# Minibinder mutations against a Priestia flexa DUF2750 domain-containing protein

Target sequence: MNEREFTSLINSPADVRYNYFIKRVADYEEVWVIVDENNNVMLTKDDEGRDLIPMWPFKAFADYCIEESMINCSSEAIDLSEFMDEFLPDIENYEILPSVFWNLEDSGVLTVKDLLRDLNNELLSYK

Starting binder: MTKYKDYKAYDEDGNLDYIHRVIITDEMMFFARFYYDKDGKLLFVILTINGEEIYLPKDFLEQ

Structure prediction before any mutation:
Amino acid sequence: MNEREFTSLINSPADVRYNYFIKRVADYEEVWVIVDENNNVMLTKDDEGRDLIPMWPFKAFADYCIEESMINCSSEAIDLSEFMDEFLPDIENYEILPSVFWNLEDSGVLTVKDLLRDLNNELLSYK
Amino acid sequence: MTKYKDYKAYDEDGNLDYIHRVIITDEMMFFARFYYDKDGKLLFVILTINGEEIYLPKDFLEQ
């Protein structure tokens, strides 16, 4: 990904970044999250105090947020099948929400059910 | 028998802000949230059990 494309996406509205996430994740079949040295997944918190897990379609976007936040963490890929079958159901049970394509300002925050619906719908288009 | 899963939040300076700990036993699941100051010292804990939040202040935790 070139610098202009990266900059255009990171500065796009949250709904544009959400749609990009759905399409790229269904195509490339991996999701990026931020983890510490013990593989504990990083949270953010919204203004309402809800626990969010930020997630990205590509490593470069997660790495940008790590660098700008100055945190001692790294990015890690989750295979799409594991993400949909294990990761998302787990965080739903733990009262944590997906924060899709966080850019340090905002993100697409939605329920696990709605995220799974959108991913399944996109995956059907590849059949 | 008892399993723990931790999720960590950081402040804008990159310091640990809180840990959300999921505690899973054979009978129940509940949460403990550990809040820290900028020096890494534990400030207080909030337990969430059956949807009820219980605040454990610093005075309680230091005993």
């Amino acid at each position: 990904m070139n610098e202009r494309e990266f900059t255009s996406l990171i500065n796009s509205p949250a709904d544009v970044r959400y749609n990009y996430f759905i399409k790229r994740v269904a195509d490339y079949e991996e999701v990026w999250v931020i983890v510490d040295e013990n593989n504990n997944v990083m949270l953010t918190k919204d203004d309402e105090g809800r626990d969010l897990i930020p997630m990205w379609p590509f490593k470069a976007f997660a790495d940008y947020c790590i660098e700008e936040s100055m945190i001692n963490c790294s990015s890690e890929a989750i295979d799409l099948s594991e993400f949909m079958d294990e990761f998302l159901p787990d965080i739903e049970n733990y009262e944590i929400l997906p924060s899709v394509f966080w850019n340090l300002e905002d993100s697409g925050v939605l329920t696990v059910k709605d995220l799974l619906r959108d991913l399944n719908n996109e995956l059907l288009s590849y059949k | 028998m008892t399993k723990y899963k931790d999720y960590k939040a950081y402040d804008e300076d990159g310091n640990l802000d809180y840990i959300h700990r999921v505690i899973i036993t054979d009978e129940m699941m509940f949460f403990a949230r550990f809040y820290y100051d900028k020096d890494g010292k534990l400030l207080f804990v909030i337990l969430t059990i059956n949807g009820e939040e219980i605040y454990l202040p610093k005075d309680f935790l230091e005993q």

All structures and outcomes described here were computed rather than measured.

## 1. Ile24Arg and Arg33Gln

This pair was strongly disfavored by the calculation, and the starting binder remained the parent sequence. Binder Ile24 had rested against target Tyr94, while Arg33 had formed a salt bridge with target Asp51. No reliable pose emerged, and losing either interaction could have been responsible.

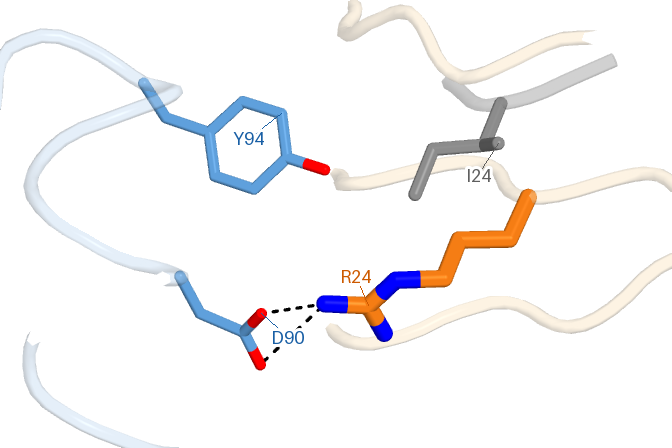
Ile24Arg near target Asp90 and Tyr94, with the old side chain gray, the new one orange and target residues blue. Here and below, any dashes link polar atoms that lie close in one sampled model; some don't hold up in repeat predictions, and the text doesn't count them.

## 2. Glu12Leu, Tyr18Arg and Ile24Ala

Predicted affinity fell sharply, leaving no dependable binding mode. Binder Glu12 had only grazed the target, but Tyr18 had hydrogen-bonded to target Asp51 and lain against Lys45, which might repel an arginine. Alanine at binder position 24 also offered less surface to target Tyr94.

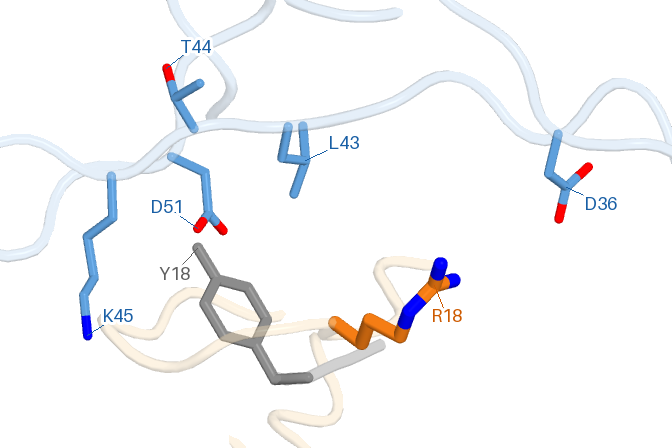
Tyr18Arg, overlaid on the parent pose, near target Leu43, Lys45 and Asp51.

## 3. Asp6Asn and Ala9Val

Together these mutations were expected to hurt badly. Binder Asp6 had lightly touched target Asn40 and Val41, and Ala9 had sat against target Leu43. The design could not be placed confidently, which these modest contacts did not explain.

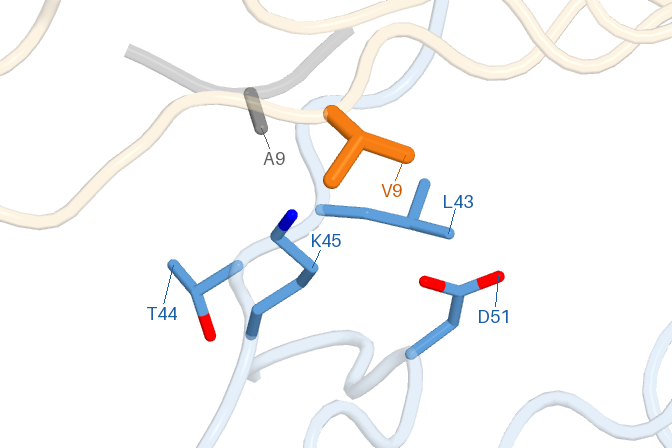
Ala9Val beside target Leu43, Thr44, Lys45 and Asp51.

## 4. Lys8Ser and Ala9Val

The calculation favored this design, which became the parent sequence. Serine traded the lysine's salt bridge with target Asp36 for hydrogen bonds to Asp36 and Asn40, keeping the backbone pairing with target Val41 and Leu43. Binder Val9 reached target Lys45 as well as Leu43, so valine was tolerable in this setting. Binder Tyr10 gained hydrogen bonds to target Asp36 and Leu43 but left Ile71 and Cys73.

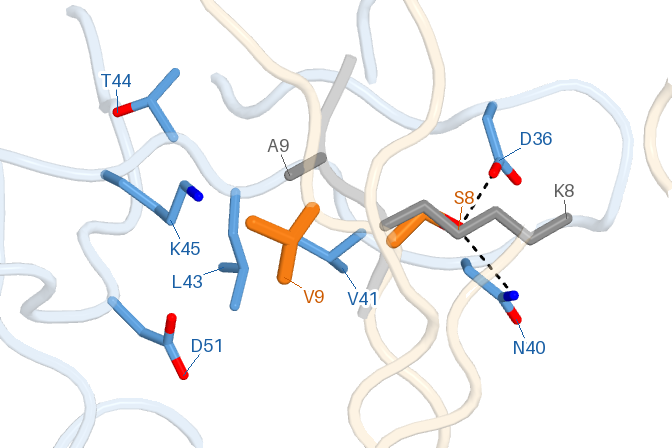
Lys8Ser and Ala9Val along target Asp36, Asn40, Val41, Leu43 and Lys45.

## 5. Tyr10Arg, Met29Tyr and Phe31Met

A large decrease in predicted affinity followed. Binder Arg10 still touched target Met42 but lacked the tyrosine's hydrogen bond and packing with Asp36. Binder Tyr29 and Met31 kept their predecessors' neighbors around target Tyr94, and Tyr29 added a hydrogen bond to the target Asn93 backbone. The loss at position 10 was one plausible cause.

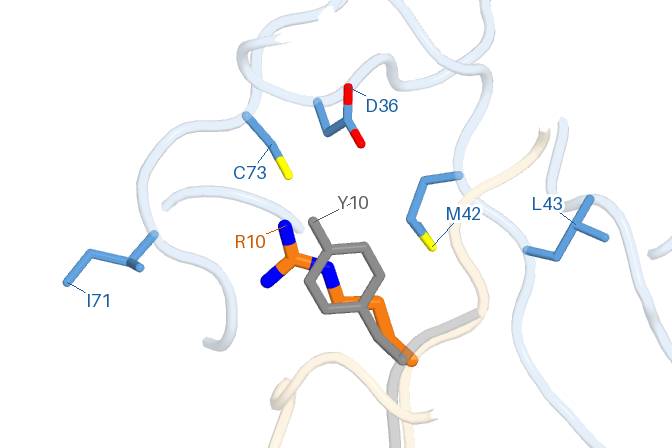
Tyr10Arg among target Asp36, Met42, Ile71 and Cys73.

## 6. Ser8Ala, Val9Ala and His20Lys

Predicted affinity increased, and all three mutations entered the parent sequence. Binder His20 had made only glancing contacts. Lys20 lay against target Leu43 and Ile96, formed a salt bridge with Asp51 and hydrogen-bonded to the Tyr94 backbone. Its long carbon chain and charged tip probably suited this mixed surface. The two alanines gave up side-chain contacts, although binder Ala8 preserved the backbone pairing.

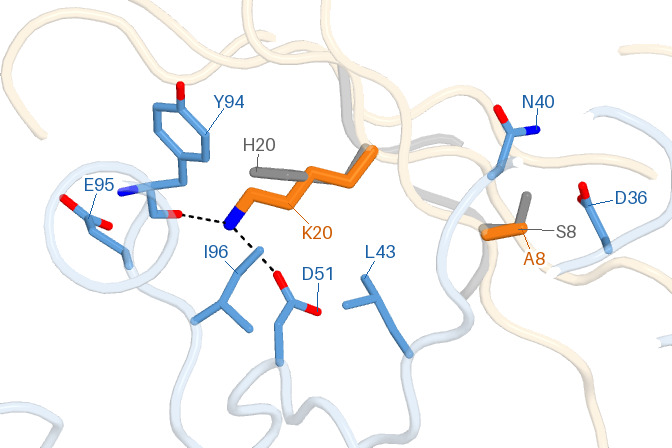
Ser8Ala and His20Lys with target Asp36, Asn40, Leu43, Asp51, Tyr94 and Ile96.

## 7. Asp6Tyr, Phe31Ile and Arg33Asn

This combination was heavily disfavored by the calculation. Binder Tyr6 gained packing on target Asn40 and a backbone hydrogen bond to Val41. However, binder Ile31 no longer reached target Glu95, and the short, neutral Asn33 lost the salt bridge to target Asp51. Binder Lys20 also lost contacts, and the losses apparently outweighed the gains.

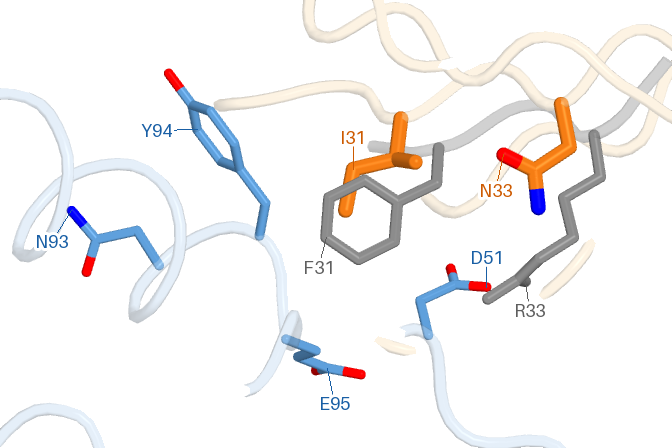
Phe31Ile and Arg33Asn near target Asp51, Tyr94 and Glu95.

## 8. Tyr10Arg, Lys20Tyr and Val22Thr

These changes were expected to hurt. Binder Arg10 formed a salt bridge with target Asp36 but left Ile71 and Cys73, while Thr22 replaced packing on target Tyr94 with hydrogen bonds. Binder Tyr20 offered target Asp51 a neutral hydrogen bond, and Arg33 disengaged from it too. Losing both salt bridges to that aspartate may have been costly.

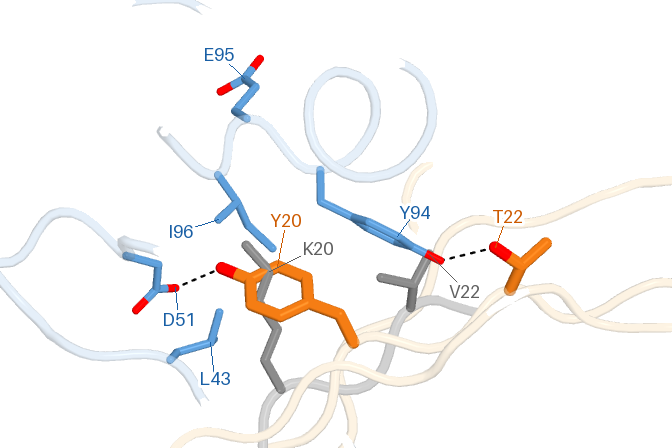
Lys20Tyr and Val22Thr beside target Leu43, Asp51, Tyr94 and Ile96.

## 9. Tyr7Lys and Phe31Tyr

Predicted affinity dropped steeply, and no credible pose remained. Binder Tyr7 had occupied a hydrophobic patch formed by target Val41, Leu43, Ile53, Tyr94 and Ile96, probably a poor place for a charge. The hydroxyl added at binder position 31, beside target Tyr94 and Glu95, could also have contributed.

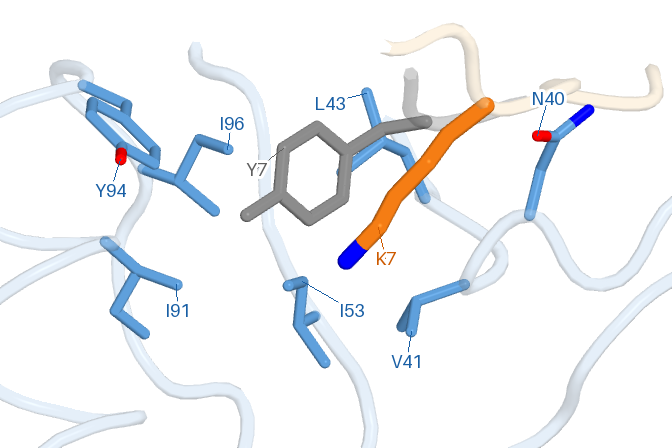
Tyr7Lys, superimposed on the parent pose, among target Val41, Leu43, Ile53, Tyr94 and Ile96.

## 10. Tyr10Glu and Tyr18Arg

The calculation strongly disfavored this design and found no convincing placement. Binder Tyr10 had hydrogen-bonded to target Asp36, which a glutamate would likely repel. Arginine at binder position 18 also removed a ring that had lain against target Leu43.

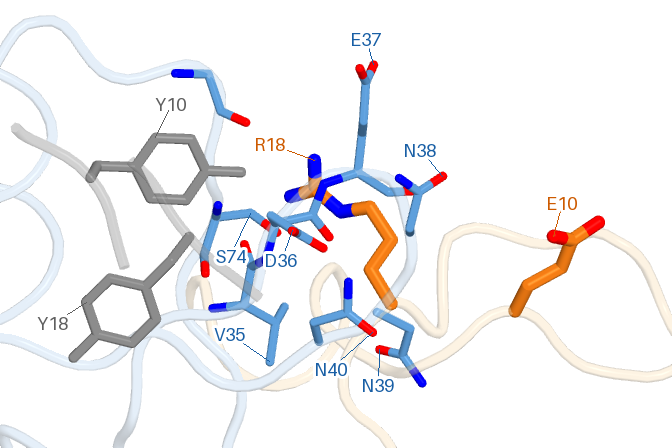
Tyr18Arg and Tyr10Glu, overlaid on the parent pose, with target Val35, Asp36, Glu37 and Asn40.

## 11. Ala8Tyr, Met28Gly and Phe31Tyr

Here the predicted decrease in affinity was large, and the pose was uncertain. Binder Ala8 had bound target Val41 and Leu43 through its backbone, a pairing that a bulky ring might disturb. Binder Met28 had made no consistent contact, though glycine could loosen its loop. Phe31Tyr remained another suspect.

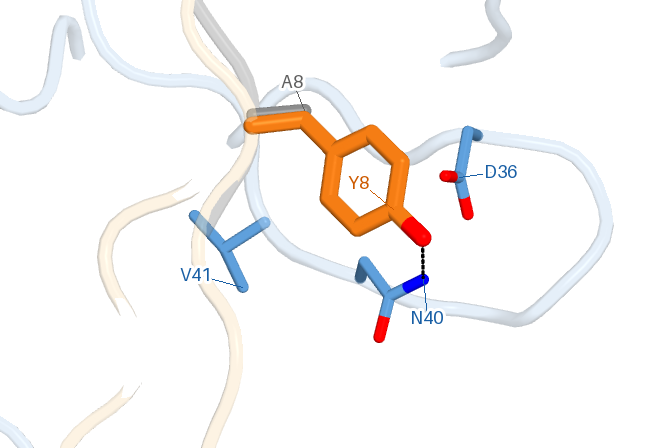
Ala8Tyr next to target Asp36, Asn40 and Val41.

## 12. Ala8Trp and Tyr10His

Predicted affinity decreased. Binder Trp8 kept the backbone pairing and spread across target Ile34 to Asp36, Asn40 to Met42, Met70 and Cys73, so bulk could be accommodated. Binder His10, however, touched only target Met70, giving up the tyrosine's contacts with Asp36, Ile71 and Cys73. The broader packing did not appear to compensate.

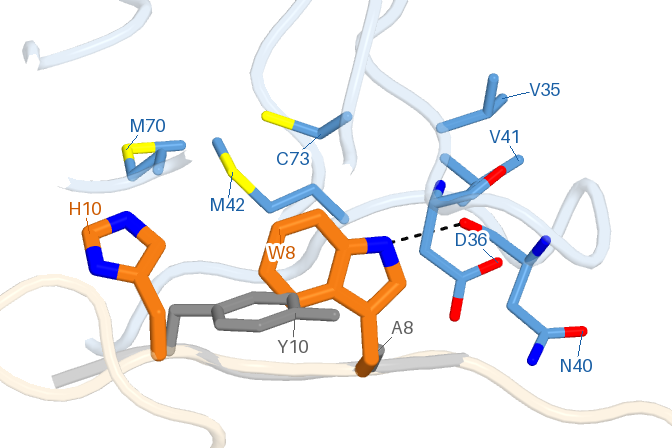
Ala8Trp and Tyr10His against target Val35, Asp36, Met42, Met70 and Cys73.

## 13. Ala8Phe, Lys20Asp and Phe31Tyr

These mutations were expected to hurt severely, and no trustworthy complex was obtained. Aspartate at binder position 20 put a negative charge where lysine had paired with target Asp51, making repulsion a likely factor. The effects of the two new rings could not be separated from it.

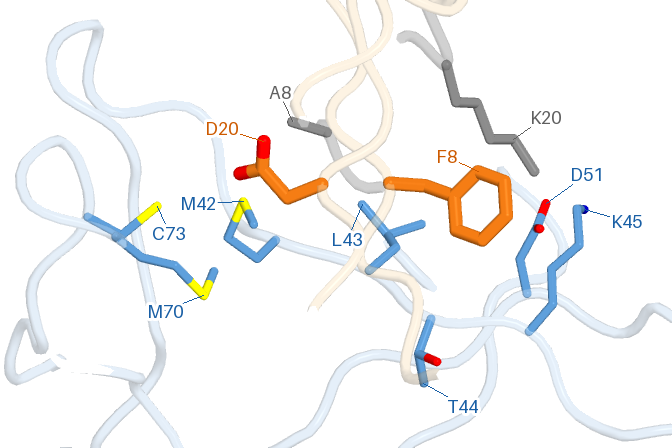
Ala8Phe and Lys20Asp near target Met42, Leu43, Asp51 and Met70.

## 14. Ile19Val and Lys20Glu

The calculation disfavored this pair by a wide margin. Binder residue 19 merely brushed target Asn40 before and after. Binder Glu20 touched target Tyr94 but lost the lysine's salt bridge, hydrogen bond and packing on Leu43 and Ile96. Its carboxylate sat close to target Asp51, pointing to charge reversal as the main problem.

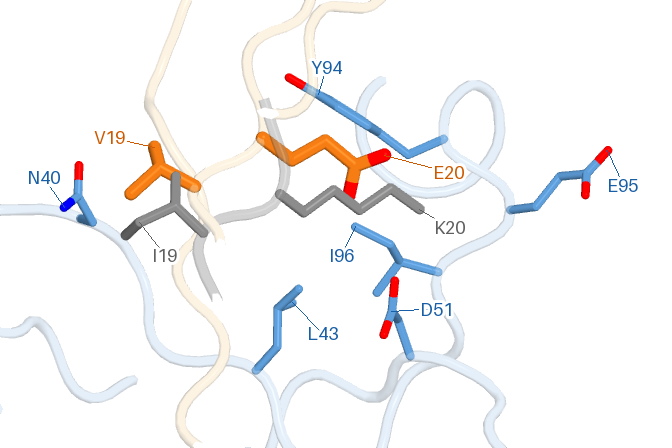
Lys20Glu and Ile19Val with target Asn40, Leu43, Asp51, Tyr94 and Ile96.

## 15. Tyr7Gly and Met29Tyr

Predicted affinity was much lower, and the binder adopted a different pose. Lacking a side chain, binder Gly7 only skimmed target Leu43 and Asp51. Binder residue 29 moved from target Tyr94 to Glu82, Glu86 and Phe87. Vacating the hydrophobic patch plausibly removed an anchor.

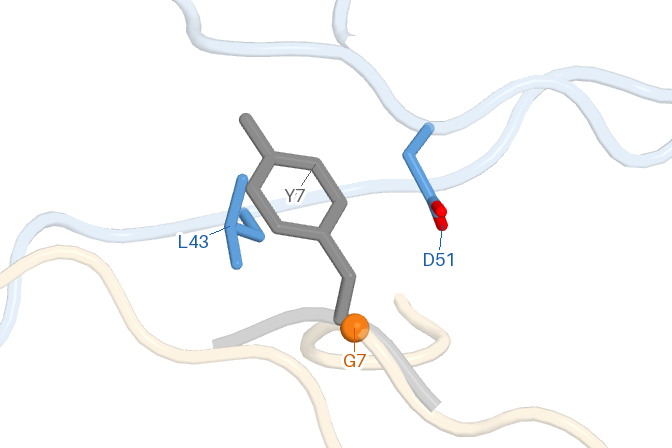
Tyr7Gly near target Leu43 and Asp51, with the parent binder laid onto the new pose.

## 16. Tyr7Leu and Tyr18Phe

This pair was expected to help, and both mutations were kept. Binder Leu7 held on to target Leu43, Ile53 and Ile96 while releasing Val41 and Tyr94. Binder Phe18 lost the hydrogen bond to target Asp51 but packed against Lys45 as well as Leu43. Binder Met1 gained contacts with target Val41, Phe87 and Asp90, so the smaller leucine may have made room for the N-terminus.

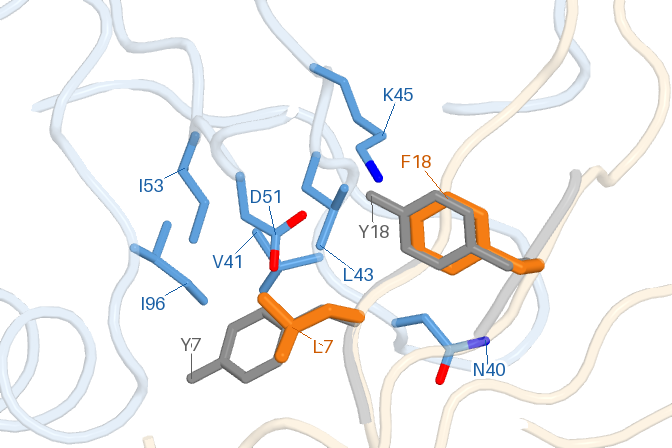
Tyr7Leu and Tyr18Phe among target Val41, Leu43, Lys45, Asp51, Ile53 and Ile96.

## Best design and target preferences

Design 16 was the best overall, carrying Tyr7Leu, Lys8Ala, Tyr18Phe and His20Lys relative to the start. The calculation favored it strongly over the starting binder and modelled its interface with confidence.

Final binder: MTKYKDLAAYDEDGNLDFIKRVIITDEMMFFARFYYDKDGKLLFVILTINGEEIYLPKDFLEQ

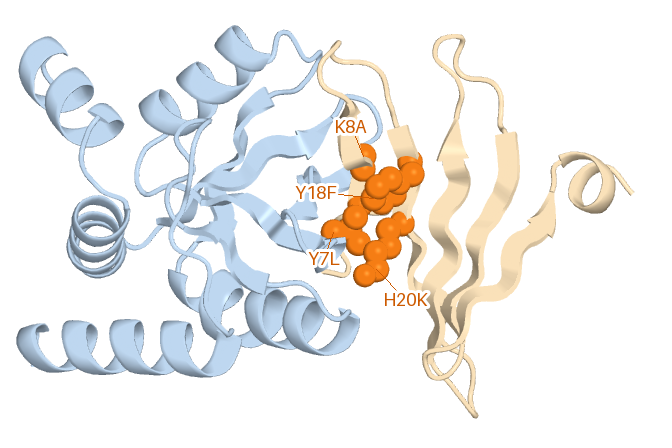
The final complex, with the target pale blue, the binder pale orange and side chains that differ from the start as orange spheres.

The predictions favored a binder strand paired with target Val41 and Leu43 through position 8, where alanine sufficed. Binder position 7 suited a hydrophobic side chain such as leucine, facing target Leu43, Ile53 and Ile96. Tyrosine was preferred at binder position 10, beside target Asp36, and an aromatic ring at 18. Binder Lys20 and Arg33 supplied positive charge for target Asp51, while nonpolar Val22, Met29 and Phe31 covered target Tyr94. In the final model, binder Met1 and Tyr4 added packing on target Val41 and Phe87.

The predictions argued most clearly against an acid at binder position 20. Also disfavored were designs with lysine or glycine at 7, large rings at 8, arginine at 18, or replacements for Tyr10, Ile24, Phe31 or Arg33. Because every design combined mutations, these individual preferences remained inferences.